# A minibinder for a gammaproteobacterial metal-binding protein

This site on a metal-binding protein from Gammaproteobacteria poses a problem of mixed chemistry. Much of it is loop, with prolines, cysteines and methionines lying beside basic side chains and exposed backbone. A binder has to cover the nonpolar parts without leaving polar groups stranded.

Target sequence: MSTKPLLRISLLVVAAFSLEAFSESEKLVASGGGEISESTLLDVYKSPTCRCCSKWITHLKSHNPQGQGFKVQAHNKSNMPALKAERGIAPRHQSCHTGVSKEGYVFEGHIPARIIQQFLSEKPEGAIGLAVPGMPKGSPGMEMGAMFSPYNVLLLKADGSSTIYAQITQQQEQY

Starting binder, a 65-residue helical design: DDDENDEFIREFLAELRNPNYTKEDRRYLYQMKRQEMEYKLAGDFSPYERRNFERMEREYREVMA

Computed backbone of the complex, before any changes:
């Protein structure tokens, strides 16, 4: 019988055991990008002819810092507004496509890939996901040369409210 | 394909009649859908795409009347 499990009974000992778990997580990070580079899987729902949706998917697939990229499964949906309503995405937050992570987080619209990765690493309490309402000019998948409209990435909550998660003021910031 | 795209447009327009949507919600969703179609077309519409765009505008005005 190992006495190590009994050390977990104390809150202080549980904290020490948690540090050992953090060491394992740190080992995974320290062992190199390959071991922490398990791709982020997103299910992306879109209409079959949405060009900006397809370009956003390309943006996700091309974002692969240190082998930490995305795998995307695209699904054509006939009733996008109903899917968005089921996921708690208020009309004012909606865009042309909806990404869903394996955890069930929603990623509505032309969100920069790096910001999705930041959100998934943080998993903010009470959040259901992120949104970029509409299709801002120059956002990922909406590139129109040098044309760019600054936009906010919103953090969505289950009650339909939102807060600002990130502000994108220059096109280069989103890559 | 064109028939599949027609189905998606019809379902979008049917959803705009959802009684839980305000007129402001409908205006927003319509403007978003219009922007999606205009971006795809880059200002050059096929006869089919023009007909679908015109149908969408006509039916939206009916929903908002």
């Amino acid at each position: 019988m190992s006495t190590k499990p009994l050390l977990r009974i104390s809150l202080l000992v549980v904290a020490a055991f948690s540090l050992e778990a953090f060491s394992e997580s740190e080992k995974l990070v320290a062992s190199g990008g390959g071991e922490i580079s398990e791709s982020t899987l997103l299910d992306v729902y879109k209409s079959p002819t949405c060009r900006c949706c397809s370009k956003w998917i390309t943006h996700l697939k091309s974002h692969n810092p240190q082998g930490q990229g995305f795998k995307v499964q695209a699904h054509n949906k006939s009733n996008m507004p109903a899917l968005k309503a089921e996921r708690g995405i208020a009309p004012r937050h909606q865009s042309c496509h909806t990404g869903v992570s394996k955890e069930g987080y929603v990623f509505e619209g032309h969100i920069p890939a790096r910001i999705i990765q930041q959100f998934l690493s943080e998993k903010p309490e009470g959040a259901i996901g992120l949104a970029v309402p509409g299709m801002p000019k120059g956002s990922p998948g909406m590139e129109m040369g040098a044309m760019f409209s600054p936009y906010n990435v919103l953090l969505l909550k289950a009650d339909g409210s939102s807060t600002i998660y990130a502000q994108i003021t220059q096109q280069q910031e989103q890559y | 394909d064109d028939d599949e795209n027609d189905e998606f447009i019809r379902e979008f327009l049917a959803e705009l009649r959802n009684p839980n949507y305000t007129k402001e919600d409908r205006r927003y969703l319509y403007q978003m859908k219009r922007q999606e179609m205009e971006y795809k077309l880059a200002g050059d519409f096929s006869p089919y795409e023009r007909r679908n765009f015109e149908r969408m505008e006509r039916e939206y005005r009916e929903v908002m009347a």

All structures and outcomes here were computed, with binding inferred from models of the complex rather than measured. Each step edited the baseline, meaning the best design up to that point. Target residues are labelled as such, and all others belong to the binder.

## Helices 1 and 2 along the target's loops

Step 1 made E7V, D25L and Y28L, and predicted binding went down. In helix 2, D25 had rested against target P91, while Y28 lay against target P91 and R92 and hydrogen-bonded to the backbone of target Q94 and G134. E7, in helix 1, only grazed target S78. The variant could not be placed reliably, so its contacts were unknown.

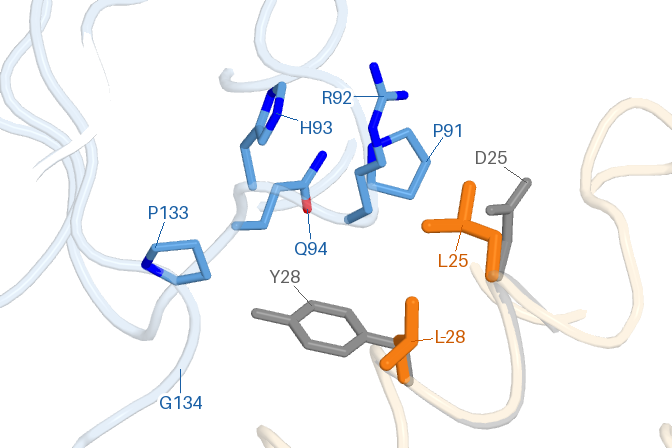
Y28L and D25L overlaid on the baseline pose near target P91, R92, Q94 and G134, with old side chains gray, new ones orange and target residues blue. The close-ups each come from a single predicted structure, whose polar contacts are dashed; some don't hold up in repeat predictions, and the text doesn't count them.

For step 2, D25V, Y28Q and E36L, the computation gave much weaker binding and no trustworthy pose. E36, further along helix 2, had hydrogen-bonded to target S47 and touched target C50, C96 and M135. Leucine could not make that bond, but the loss could have come from any of the edits.

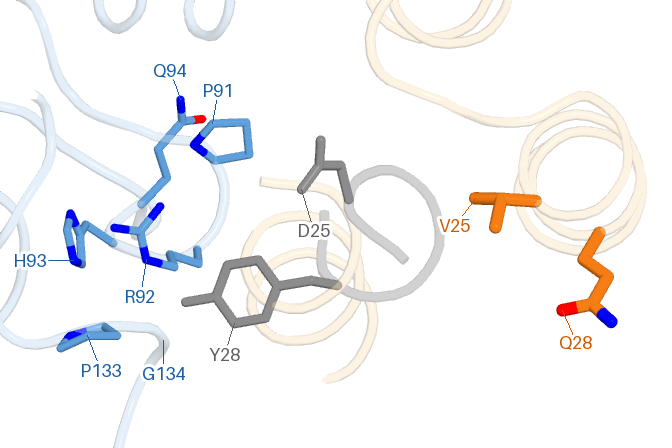
Y28Q and D25V overlaid on the baseline pose near target P91, R92 and Q94.

E15W with Y28Q, in step 3, was expected to lower affinity. Tryptophan added bulk where E15 of helix 1 met target P81, and glutamine removed the ring at 28. With the pose uncertain, neither could be singled out.

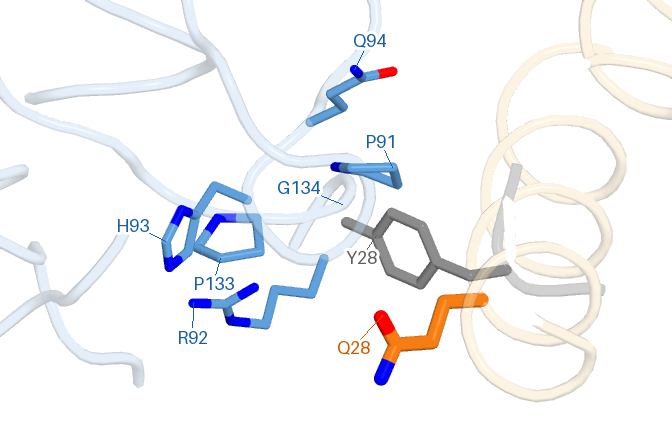
Y28Q beside target P91, R92, Q94 and G134.

Step 4 combined F8V, D25N and Q35E, which greatly destabilized the modelled complex and left no dependable pose. F8 of helix 1 had spanned target S47, P48, K77 and S78. Q35 of helix 2 had lain against target M135 and hydrogen-bonded to its backbone. Glutamate lacks the amide's donor group, one possible cost.

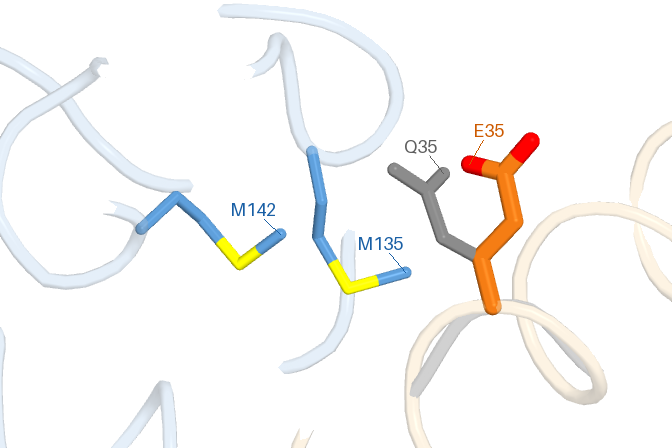
Q35E overlaid on the baseline pose near target M135 and M142.

Step 5, F8L with E15K, was predicted to bind more loosely than the baseline. It shrank the side chain near target P48 and reversed the charge beside target P81, but the model was too uncertain to show which mattered.

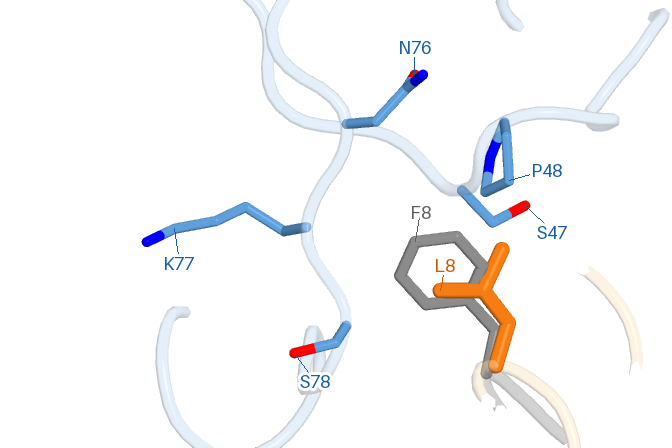
F8L overlaid on the baseline pose near target S47, P48, K77 and S78.

The step 6 variant, D25Y with A42D, was probably a weaker binder than the baseline, and its placement was unresolved. Loop residue A42 had no lasting target contact, so suspicion fell on the bulky ring introduced beside target P91.

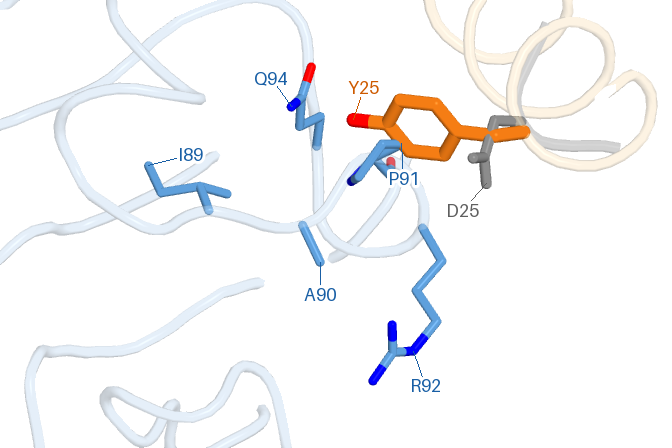
D25Y overlaid on the baseline pose near target P91 and R92.

Step 7 made Y28G, Q31R and Y48H, and predicted binding went up, so all three were carried forward. G28 gave up the tyrosine's hydrogen bonds and only brushed target R92. R31, replacing a residue without steady contacts, grazed target R92 and P133, while position 48 in helix 3 stayed out of the interface.

The binder also shifted. F8 left target S47, P48 and K77, D25 gained a hydrogen bond to the backbone of target R92, and M32 reached target G134. Removing the ring entirely may have allowed a seating that leucine and glutamine did not, although Y28G was never tested alone.

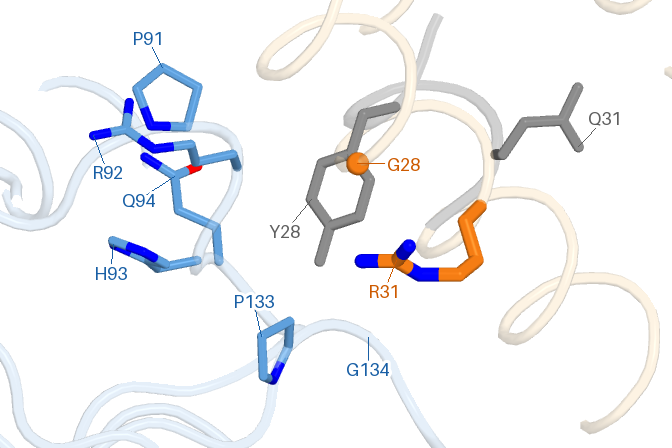
Y28G and Q31R beside target R92, P133 and G134.

## Helix 2 around target M135 and R51

Computed binding was much weaker for step 8, G28A with E36D, which had no reliable pose. A methyl group might have crowded the approach to target R92, or the shorter aspartate might have fallen short of target M135, by then the partner of E36.

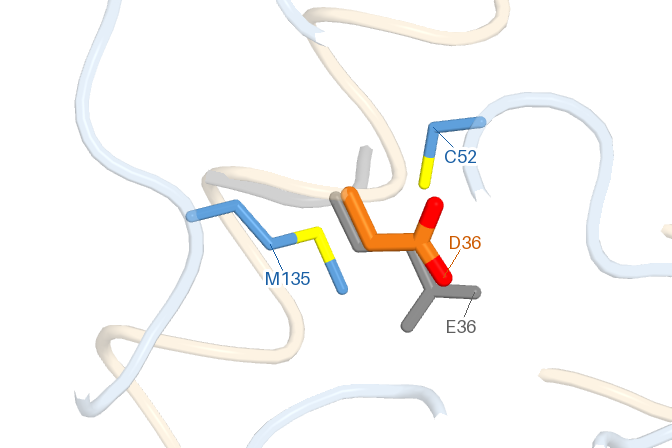
E36D near target C52 and M135.

L29I with Q35K, in step 9, was expected to lower affinity sharply. L29 had sat against target P91 and Q94, where a β-branched isomer might fit differently, and lysine replaced the amide bonded to the backbone of target M135. No credible pose emerged to distinguish these effects.

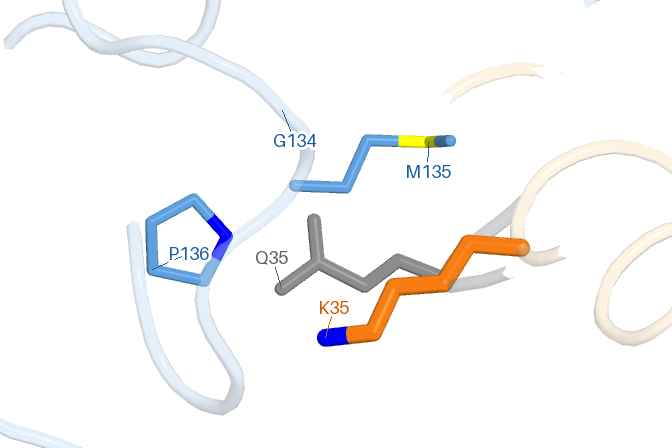
Q35K near target G134, M135 and P136.

Step 10 brought E15M, M32L and K40E, which stabilized the modelled complex and entered the baseline. K40 had no steady partner in the shifted pose, whereas E40 formed a salt bridge with target R51, plausibly a benefit of matching its charge. L32 kept target S95 and G134 and exchanged target Q94 for M135. M15 lost the contact with target P81.

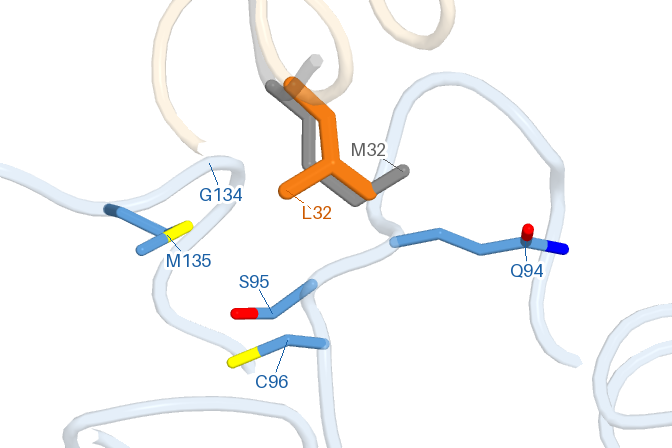
M32L among target Q94, S95, G134 and M135.

Step 11, with Y21L, R31L and E36D, was predicted to be far looser and could not be positioned with confidence. Loop residue Y21 had leaned on target P91, and R31 had skimmed target G134. E36D recurred from step 8, suggesting without proving that a short acid was unsuited to target M135.

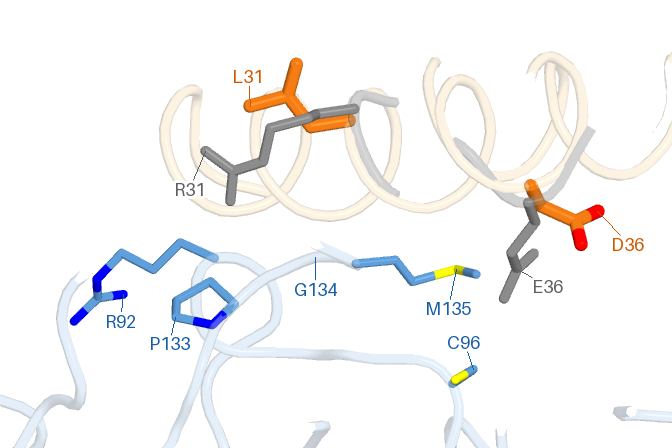
E36D and R31L overlaid on the baseline pose near target R92, G134 and M135.

With D25E, R31E and E40Y, the step 12 variant was probably a much weaker binder. E25 met target P81, losing the aspartate's hold on target P91 and the R92 backbone. E31 made no steady contact, and Y40 lay against target R51 but could not form the salt bridge.

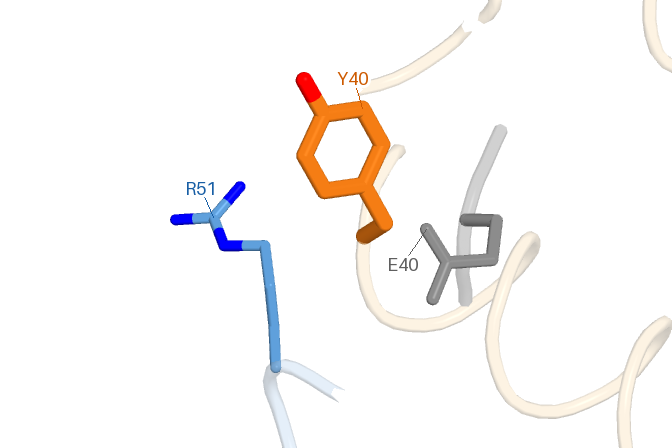
E40Y beside target R51.

Step 13 made E24Q, L29M and E36M, and predicted binding stayed about level, so the baseline stood. Q24 lost the glutamate's salt bridge to target R92, and M29 kept target P91 but not Q94. M36 added target C96 to its contact with target M135, so gains and losses may have cancelled.

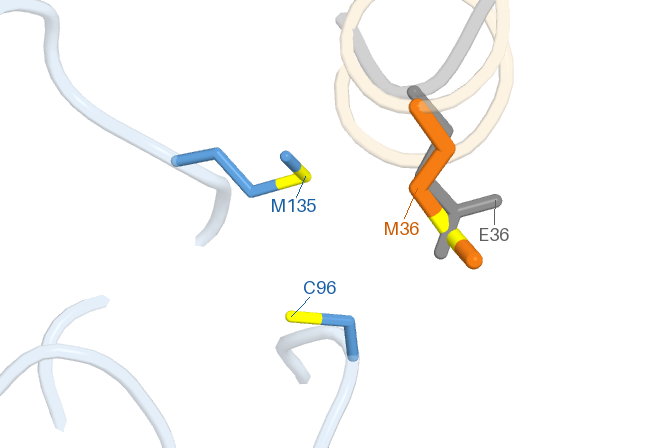
E36M beside target C96 and M135.

Computed binding was tighter for step 14, E4D with E36M, and both edits were kept. Neither residue at position 4 held the target, which pointed to M36, again touching target C96 and M135. A long, flexible thioether plausibly suited these sulfur-bearing neighbours. Elsewhere, E11 and M15 picked up target P81, and L32 reached target Q94.

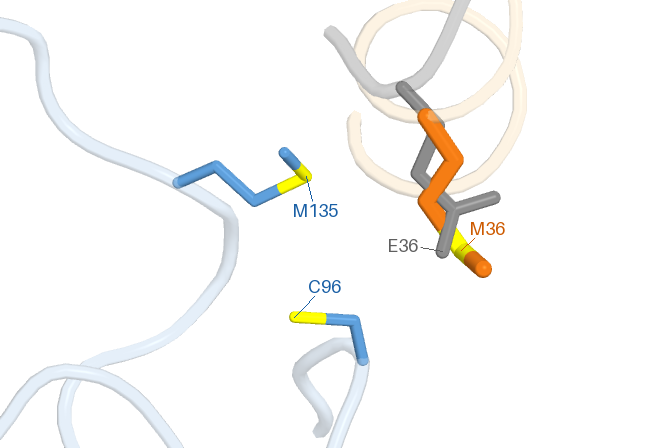
E36M with target C96 and M135.

## The contacts from target P81 to R92 and across helix 2

M15P with Y21F, in step 15, was expected to lower affinity. F21 retained target P91, but P15 lost target P81, and proline may have distorted helix 1. Y39 also lost its backbone hydrogen bond to target R51. New contacts from R10 to target S78 and N79, and from L29 to target P91, apparently did not compensate.

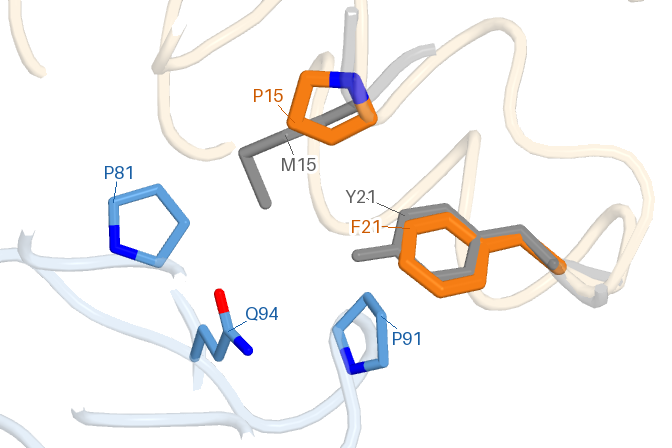
M15P and Y21F near target P81, P91 and Q94.

Step 16, E24Y with E40S, greatly destabilized the modelled complex, leaving its geometry uncertain. It removed the acids facing target R92 and R51, so lost charge complementarity was a likely cause.

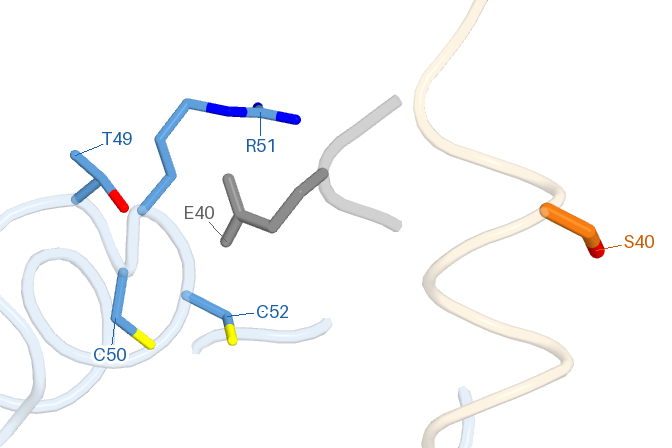
E40S overlaid on the baseline pose near target T49, R51 and C52.

Step 17, E24D with L32R, was predicted to be far looser. The shorter D24 no longer reached target R92. R32 touched target S95, C96 and M135 but lost target Q94 and G134, and its charge may have been unwelcome there. The binder moved, pulling E11 and M15 off target P81 and breaking a salt bridge between D25 and target R92.

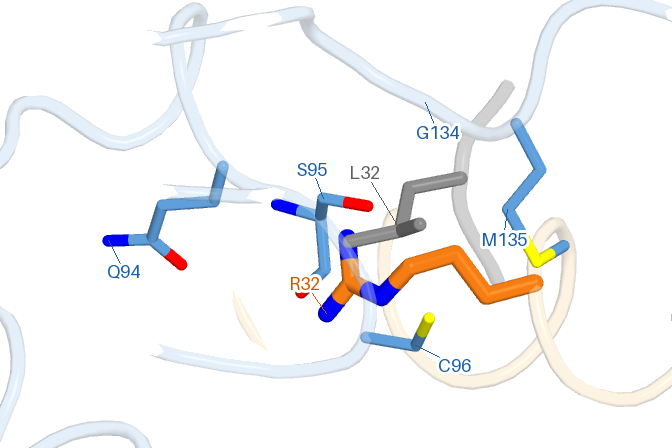
L32R among target Q94, S95, C96, G134 and M135.

The step 18 variant, D25E with Q35E, was probably a much weaker binder. As in step 12, E25 met target P81 instead of P91 and R92, suggesting that length mattered as well as charge. E35 still touched target M135 but lost the backbone hydrogen bond. In the shifted pose D4 paired with target R51, while E11, M15 and Y21 left the target's prolines.

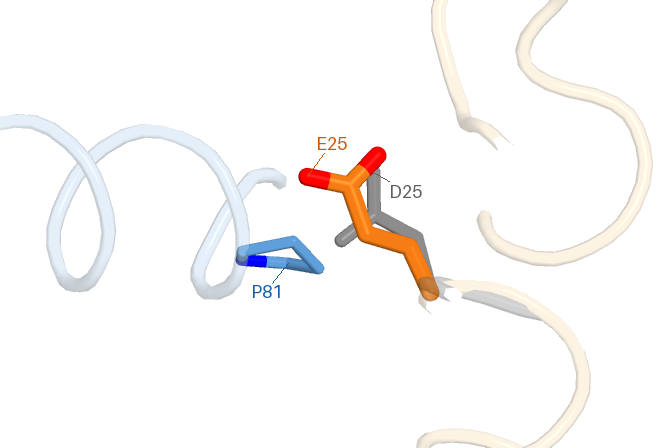
D25E near target P81, with the baseline binder overlaid on the new pose.

Step 19 made M15L and K33Y, and predicted binding went up, so both were retained. L15 stayed against target P81, and Y33 grazed that proline from helix 2, where lysine had made no steady contact. L29 also settled against target P91. Better nonpolar cover of the prolines may explain the gain, though the contact changes were modest.

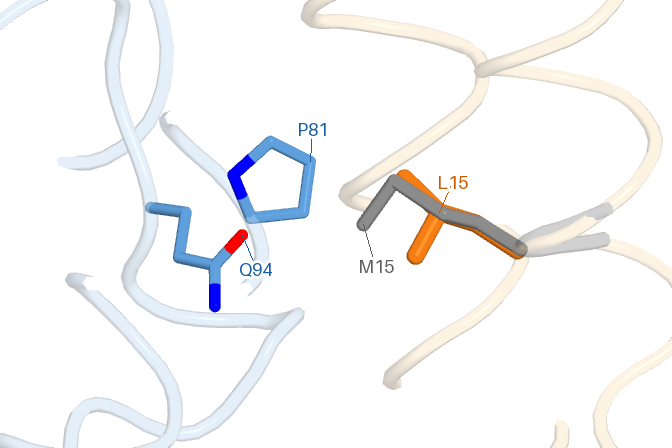
M15L near target P81 and Q94.

## The whole interface

Step 19 gave the best design, with a confidently modelled interface and far better predicted binding than the start. It carried E4D, E15L, Y28G, Q31R, M32L, K33Y, E36M, K40E and Y48H.

Final sequence: DDDDNDEFIREFLALLRNPNYTKEDRRGLYRLYRQMMEYELAGDFSPHERRNFERMEREYREVMA

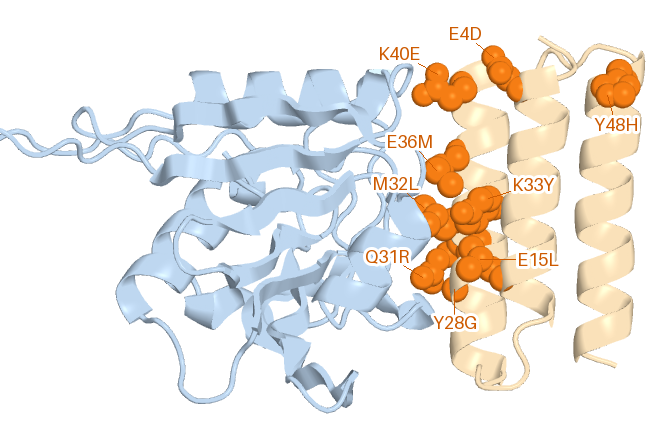
The final complex, with the target pale blue, the binder pale orange and side chains that differ from the start shown as orange spheres.

The predictions favored a nonpolar centre on helix 2, with L32 and M36 covering target S95, C96, G134 and M135, and the amide of Q35 bonded to the target M135 backbone. Acids flanked this centre: E24 and the short D25 at target R92, and E40 at target R51. Y39, never edited, lay against target R51, C52, M135 and M142 and hydrogen-bonded to target K55. E11 and an aliphatic residue at 15 met target P81, Y21 and L29 covered target P91, and glycine was the preferred residue at 28.

Because edits always came in groups, the warnings are tentative. The models disfavored variants that replaced D25, put a charge at 32 or 35, removed the acid at 40, or placed proline, tryptophan or lysine at 15. At 36, both aspartate and leucine appeared only in variants predicted to be far weaker, so the preference there was for methionine specifically.